# Mutations in a nanobody designed against YdgT

The target was the transcription modulator YdgT from Gammaproteobacteria.

Target sequence: MDQLYMTVQDYLLKFRKISSLESLEKLFDHLNYTLTDDMDIVNMYRAADHRRAELVSGGRLFDVGQVPQSVWRYVQ

Starting nanobody, numbered sequentially along the chain: EVQLLESGGGEVQPGGSLRLSCAASGFTFSRYIMSWYRQAPGKQREWVSVILNPRVKIYAESVKGRFTISRDNAKNTLYLQMSSLRAEDTAVYYCAKDIGDFPDGLAYWGQGTLVTVKP

The two are predicted to dock like this:
């Protein structure tokens, strides 16, 4: 069976085209409304949190799974 | 500040039911993963269930078919409907806002509500 959902990395690349939290949240809200596959939704939520962490760190990029614990405190 | 306040715990007979609630404030509730965890005396805190939006609900194997997680985004409230309760479900139940690589990321916790299933 072909893969029918996108990975965390795939969603992160979509969110990385955005440079503000306001625009990120608009895309998140749209995807949250439109996605139907459970794995797509899980991966999108994880990627959105990752990108929120990057944006609150002044746009610093982190690999998936490598966001420092100290950065997560600033995601609200 | 993120604030989470659990309620609805109590004593119940085996096979009984309880509904837990969690009032949330200090963040945009609808955008975040919400979870229930529990901690029995002398045990490590364990994950029970997670909800990402009203449709995506995932459960620990030990509670599948007996517990139902839900959320009301208009009221900023998370729920756990527990049924067919067993002695091993006795624990303090915690509402959590999970961030990052659930369940390994950061979580904000409430104070907990005690559920006791009598012998």
């Amino acid at each position: 069976m072909d893969q029918l959902y996108m990975t965390v990395q795939d969603y992160l690349l979509k969110f990385r085209k955005i440079s503000s939290l306001e625009s990120l949240e608009k895309l998140f809200d749209h995807l949250n409304y439109t996605l139907t596959d459970d794995m797509d939704i899980v991966n999108m939520y994880r990627a959105a949190d990752h990108r929120r962490a990057e944006l609150v760190s002044g746009g610093r990029l982190f690999d998936v799974g490598q966001v420092p614990q100290s950065v997560w405190r600033y995601v609200q | 500040e993120v604030q989470l306040l659990e309620s609805g715990g109590g004593e119940v007979q085996p096979g009984g039911s309880l509904r837990l609630s969690c009032a949330a404030s200090g963040f945009t509730f609808s955008r975040y993963i919400m979870s229930w965890y529990r901690q029995a005396p002398g045990k490590q805190r364990e994950w029970v269930s997670v909800i990402l939006n009203p449709r995506v609900k995932i459960y620990a194997e030990s509670v599948k078919g007996r517990f139902t997680i839900s959320r009301d985004n208009a009221k900023n409230t998370l729920y756990l409907q527990m049924s067919s309760l067993r002695a091993e479900d006795t624990a303090v139940y915690y509402c959590a806002k999970d961030i990052g690589d659930f369940p390994d990321g950061l979580a904000y916790w409430g104070q907990g509500t005690l559920v006791t299933v009598k012998p």

All structures and effects on binding below were computed rather than measured, and they may be mistaken.

## R55→H + D98→E

The mutant R55→H + D98→E scored about level with the starting design. In the binder's CDR2, R55 had hydrogen-bonded to the backbone of target L35, whereas histidine found no lasting partner. In CDR3, position 98 only grazed target D49, with either acid. The arginine's bond was probably worth little, although the two mutations could have offset each other. The starting design remained the parent.

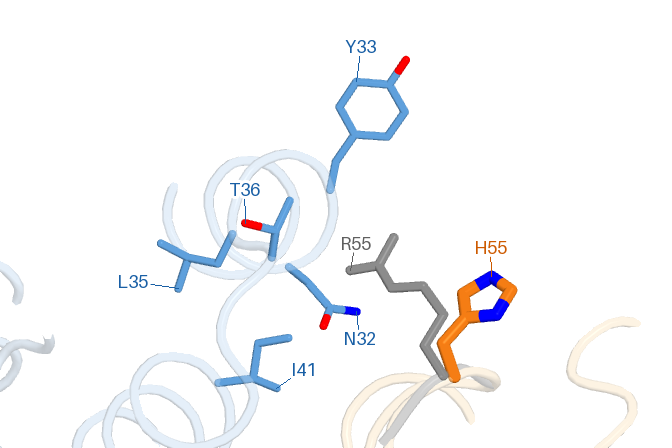
R55→H, with the old side chain in gray, the new one in orange, and target N32, Y33, L35, T36 and I41 in blue. Throughout, dashed lines are the polar contacts of just the one model drawn; the discussion ignores those that don't recur across predictions.

## D98→E + F102→K

Predicted affinity rose with D98→E + F102→K, both in CDR3. E98 stayed at the margin, brushing target R46 and D49. F102 had made no consistent contact, but the lysine lay against target G65. Next door, binder D101 gained a hydrogen bond to target H50 and packing against H50 and V64. Binder L52 lost its backbone hydrogen bond to target Y45, and binder I99 lost its contact with target V75.

A flexible, polar side chain at 102 may have let the loop settle closer to the target, although this pair alone could not assign the credit. The double mutant became the parent.

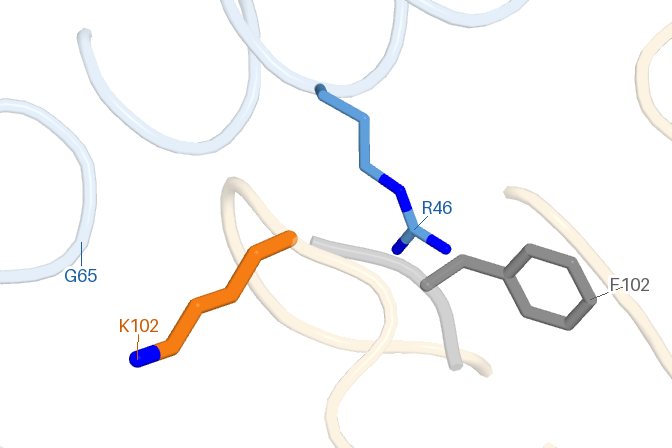
F102→K near target R46 and G65, with the old binder laid onto the new pose.

## K102→F

The reversion K102→F, which left E98 in place, was inferior to the parent by the score. Phenylalanine gave up the contact with target G65 and only skimmed target R46. Binder I99 recovered target V75, but binder D101 lost its hold on target H50 and V64. This isolated the lysine as a contributor and suggested that part of its value lay in positioning its neighbour. K102 was kept.

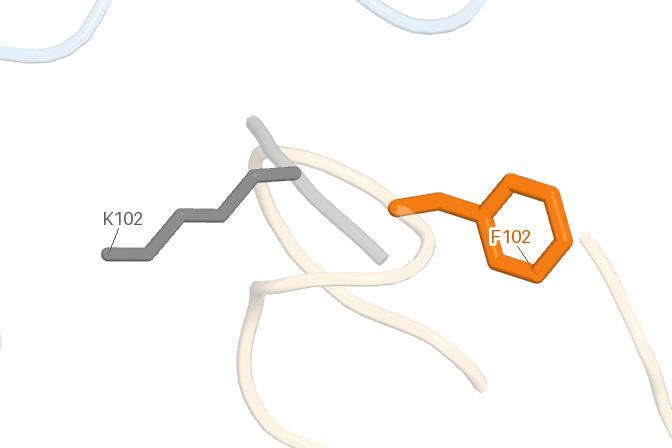
K102→F, with the old binder laid onto the new pose and no target residue near enough to draw.

## G26→D + P103→R

With G26→D + P103→R, predicted affinity fell. Position 26 in CDR1 remained in marginal contact with target Q76, as did position 103 in CDR3 with target R46, while binder K102 came away from target G65. An arginine near R46 may have been repelled, and replacing either glycine or proline can change the shape a loop prefers. Neither mutation could be blamed alone, and both were dropped.

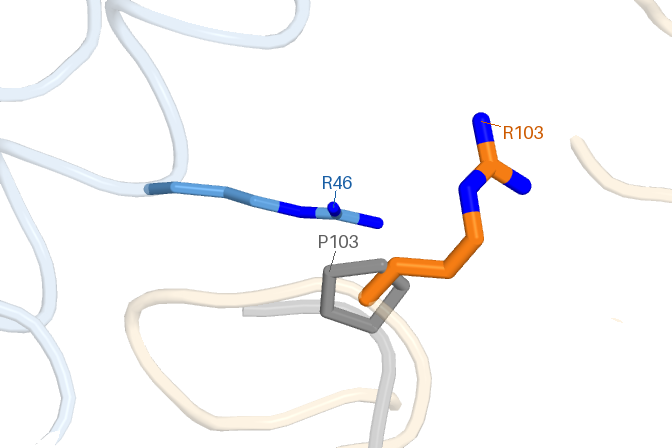
P103→R beside target R46.

## G100→F + D101→M

The CDR3 mutant G100→F + D101→M was far inferior by the score, and it could not be placed reliably on the target. In the parent, the backbone of G100 hydrogen-bonded to target D49. Binder D101 bonded to target H50 and the backbone of target G65, while resting against H50 and V64. Large hydrophobic side chains presumably suited neither the space nor the polar partners here, though no dependable model showed how. The parent was unchanged.

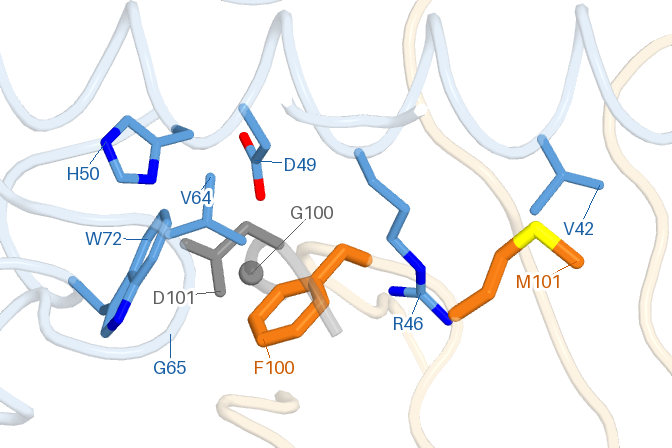
G100→F + D101→M laid onto the earlier design's pose, among target V42, R46, D49, H50, V64, G65 and W72.

## R31→D + V56→K

Combining R31→D in CDR1 with V56→K in CDR2 lowered predicted affinity. R31 had packed against target E25 and F28 and formed a salt bridge with E25. Aspartate kept F28 and found a salt bridge with target R52, but put a negative charge close to target E25 and D29. V56 had rested on target D38 and I41. Lysine kept I41, paired with D38 and bonded to the backbone of target T36.

Other contacts shifted too: binder Y32 exchanged its hydrogen bond to target Q76 for one to D49, and binder L52 lost its packing against target Y45. Repulsion at the acidic patch plausibly outweighed the new bonds, but the effect of K56 was not separated out. Neither mutation was retained.

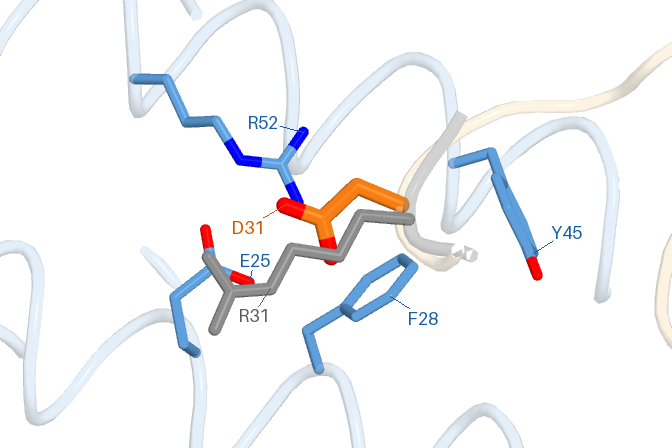
R31→D with target E25, F28, Y45 and R52.

## R31→T

Predicted affinity fell steeply for R31→T, and no trustworthy arrangement of the complex emerged. Short, neutral threonine could not reproduce the arginine's salt bridge to target E25 and was unlikely to span both E25 and F28. Together with the preceding mutant, this suggested that the site favored a long, positive side chain. R31 stayed.

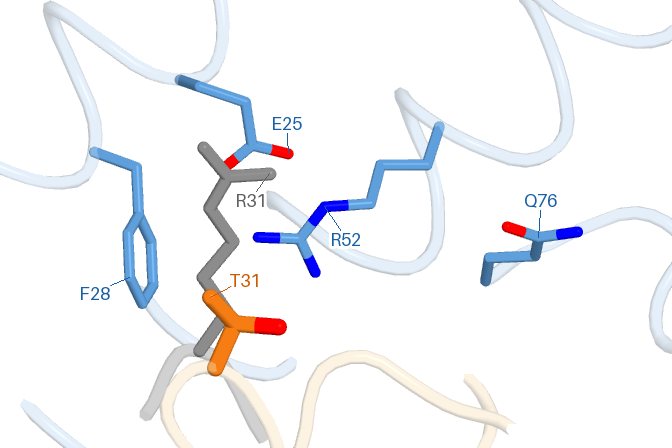
R31→T with target E25, F28, R52 and Q76.

## G100→F

On its own, G100→F was far inferior to the parent by the score. Glycine had brought the CDR3 backbone within hydrogen-bonding distance of target D49, whereas the mutant's position on the target was uncertain. Phenylalanine was thus enough to cause a large loss with binder D101 intact. The loop probably needed either glycine's small size or its backbone freedom, and the parent was kept.

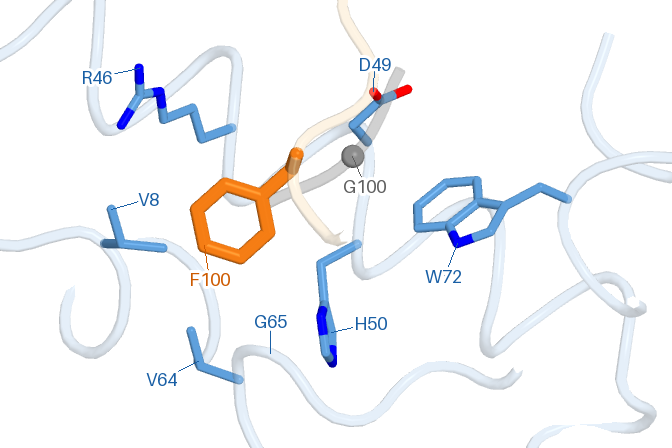
G100→F among target V8, R46, D49, H50, V64, G65 and W72.

## R55→K

R55→K left predicted affinity essentially unchanged. In this parent, the CDR2 arginine only brushed target N32, Y33 and L35, and lysine made no persistent contact. As with the earlier histidine, the result suggested a peripheral position that tolerated some variation. The parent kept R55.

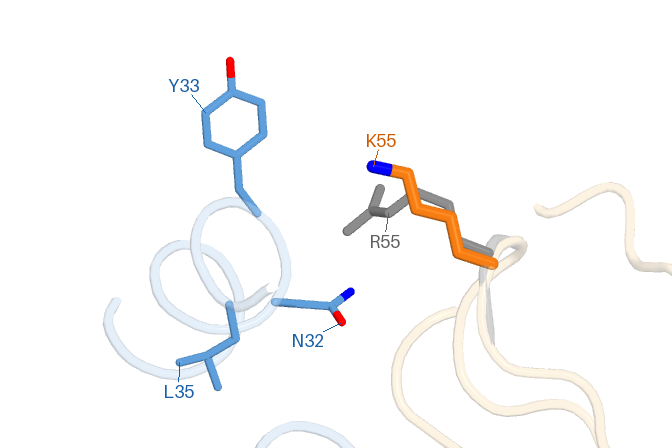
R55→K near target N32, Y33 and L35.

## P103→W

By the score, P103→W was inferior to the parent. Tryptophan, like proline, made only glancing contact with target R46, so the large ring added no real packing. The contacts did not explain the loss, though proline may have helped hold CDR3 in shape. The mutation was discarded.

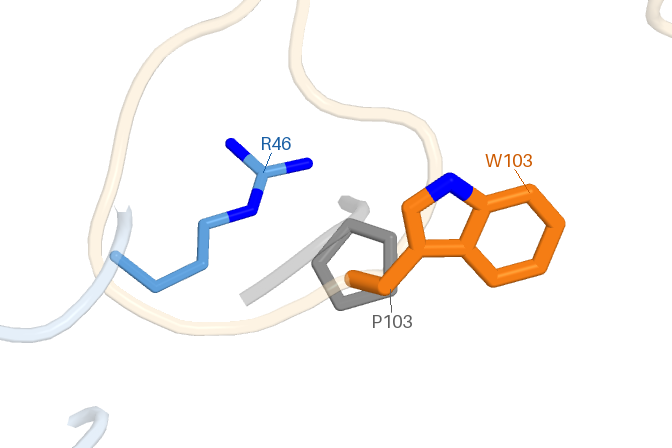
P103→W beside target R46.

## G105→D

G105→D was superior to the parent by the score. This CDR3 glycine had no stable contact with the target, whereas aspartate hydrogen-bonded to target Q69 and lay against target W72. Binder I99 gained packing against target D49 and V75, and the backbone of binder L52 regained its bond to target Y45. Binder L106 lost its contact with Q69.

Unlike G100, this glycine apparently had room beside it, and a short polar residue could use that room to extend the interface. D105 was carried forward with E98 and K102.

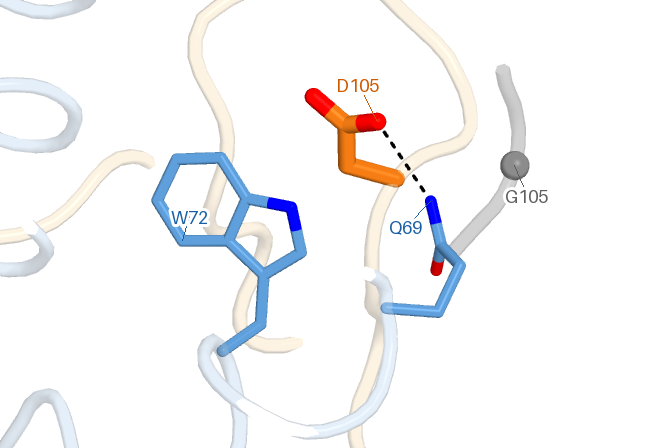
G105→D with target Q69 and W72, the old binder laid onto the new pose.

## G100→E

In the new parent, G100→E caused a large fall in predicted affinity. The glycine's backbone had bonded to target D49, but the mutant gave no credible bound structure. Glutamate would have brought a like charge toward D49. Since neutral phenylalanine had also fared very poorly, however, crowding or backbone strain was the simpler shared explanation. G100 was retained.

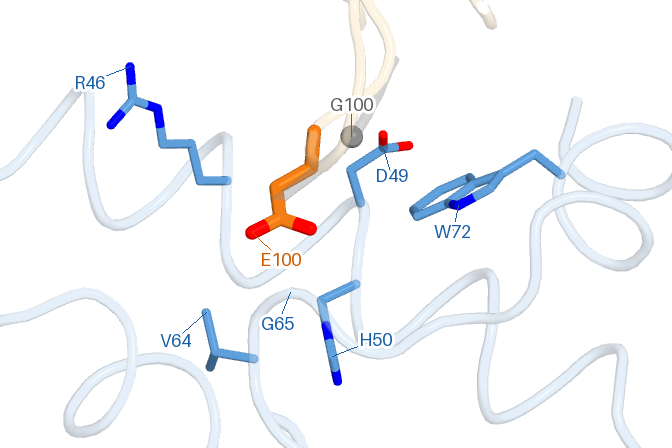
G100→E among target R46, D49, H50, V64, G65 and W72.

## S30→T + Y108→W

The pair S30→T + Y108→W proved inferior by the score. Position 30 in CDR1 just reached target Y45 with either side chain. In CDR3, Y108 had lightly touched target R73, and tryptophan held no regular contact. These small differences did not account for the decline or show which mutation caused it. Both were left behind.

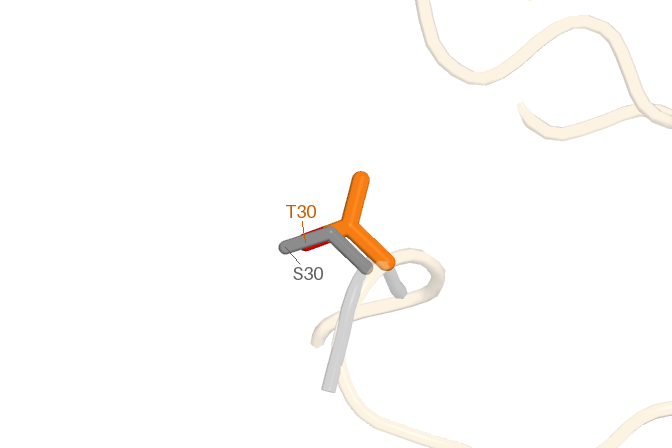
S30→T, with no target residue close enough to be drawn.

## I33→F

Predicted affinity fell sharply with I33→F in CDR1. Isoleucine had sat against target Y45, and phenylalanine reached both Y45 and V42. The binder's CDR2, however, loosened: L52 lost its packing against target Y45, R55 its bond to the backbone of target L35, and V56 its contact with target I41. Binder R31 also came close to the like charge of target R52, while binder Y32 gained a bond to target D49.

The larger ring seemed to win its extra contact by displacing its neighbours from the same hydrophobic patch. The parent kept I33.

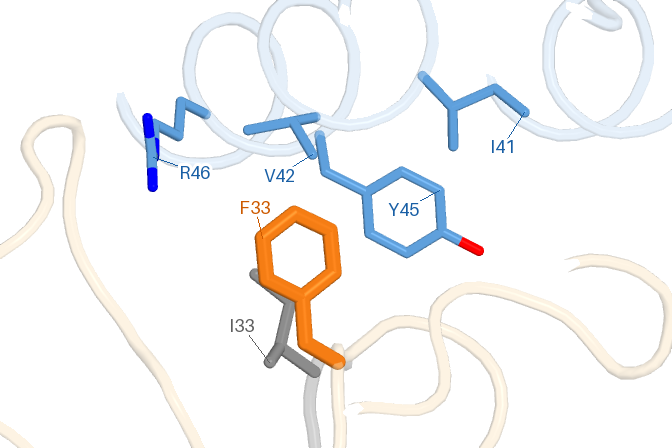
I33→F with target I41, V42, Y45 and R46.

## K102→T + P103→N

The CDR3 mutant K102→T + P103→N came out far inferior by the score. Asparagine formed a hydrogen bond to target R46, which proline had only skimmed, but threonine scarcely reached target G65, where lysine had packed. Binder I99 also lost target D49, and binder D105 lost target W72.

The spread of these losses suggested a change in how the loop sat. Both positions had already suffered when mutated singly, so either could have contributed. The parent stood.

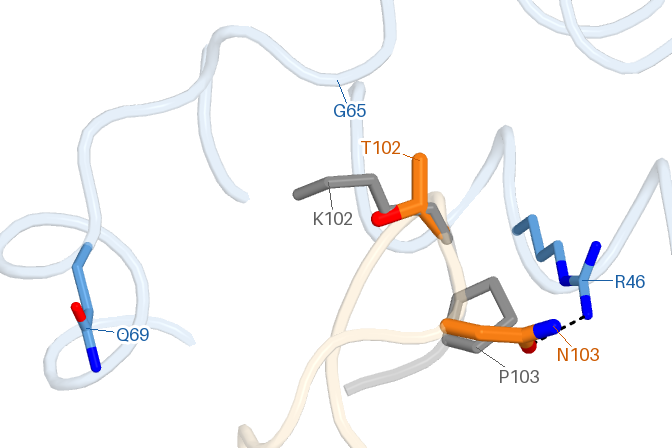
K102→T + P103→N near target R46, G65 and Q69.

## Y32→R

With Y32→R in CDR1, predicted affinity rose. Tyrosine had packed against Q76, the last residue of the target chain, and hydrogen-bonded to its backbone. Arginine preserved both interactions and added a salt bridge to target D49. It also approached the positive charge of target R52, while binder I99 lost its packing against D49 and binder D101 lost target V64.

Adding a charge pair without giving up Q76 apparently outweighed those costs. This mutant became the parent.

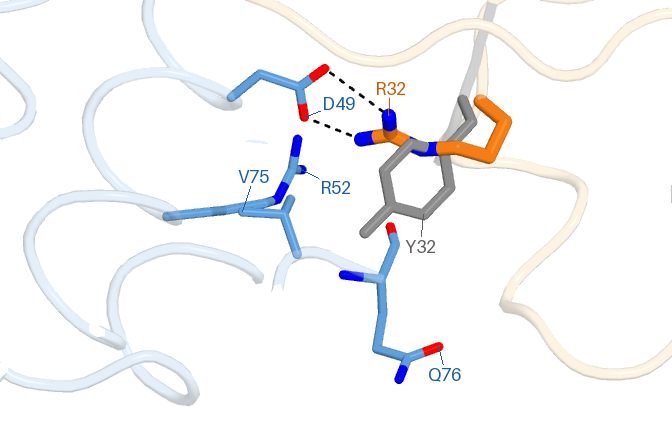
Y32→R with target D49, R52, V75 and Q76.

## I99→Y

The score placed I99→Y far below the parent. The CDR3 isoleucine had fitted against both W72 and V75 of the target, and tyrosine kept only W72. Binder D101 exchanged target W72 for V64. The disturbance reached CDR1, where R31 lost its salt bridge to target D29 and neared target R52, and R32 lost its packing against target Q76.

The longer, flat side chain probably fitted poorly enough to shift the binder. I99 was kept.

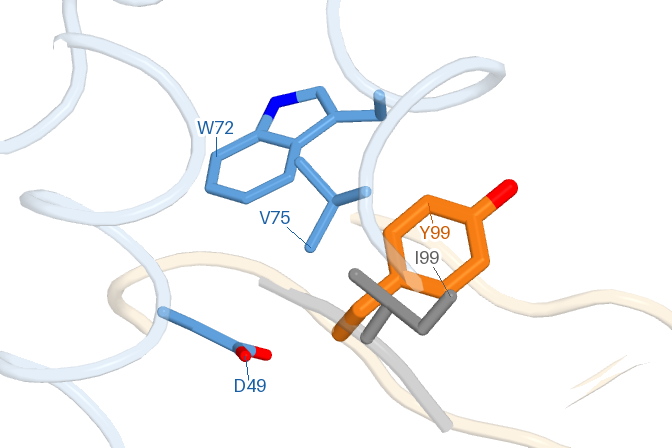
I99→Y with target D49, W72 and V75.

## Y32→R + D98→E + F102→K + G105→D

The best design overall carried Y32→R + D98→E + F102→K + G105→D. It was far superior to the starting nanobody by the score, and its interface was modelled with confidence. Single mutants supported R32, K102 and D105, whereas E98 came along without a demonstrated benefit of its own.

Final sequence: EVQLLESGGGEVQPGGSLRLSCAASGFTFSRRIMSWYRQAPGKQREWVSVILNPRVKIYAESVKGRFTISRDNAKNTLYLQMSSLRAEDTAVYYCAKEIGDKPDDLAYWGQGTLVTVKP

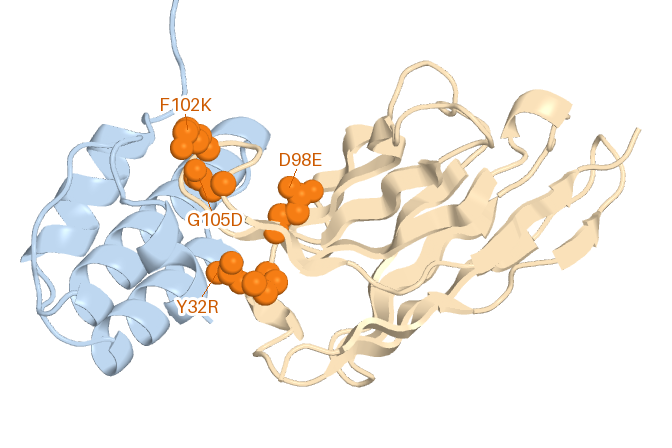
The whole final complex, with the target in pale blue, the binder in pale orange and the side chains that differ from the start as orange spheres.

## What YdgT wanted from a binder

In CDR1, the predictions favored long, positive side chains: R31 for target E25, F28 and D29, and R32 for target D49 and Q76. On the target's hydrophobic surfaces they favored medium-sized aliphatic residues, with binder I33, L52 and V56 covering target I41, V42 and Y45, and binder I99 and L106 meeting target W72.

In CDR3, they favored glycine at 100, whose backbone bonded to target D49, followed by D101 facing target H50 and G65. Lysine at 102 and proline at 103 appeared to support that arrangement, and a short polar residue, aspartate, at 105 extended it to target Q69 and W72. Binder position 55 seemed comparatively tolerant.

The changes to avoid were aromatic rings at binder positions 33 and 99, a large side chain at 100, and the loss of R31, K102 or P103. A new local contact generally did not raise predicted affinity when it came with a loosening of several established ones nearby.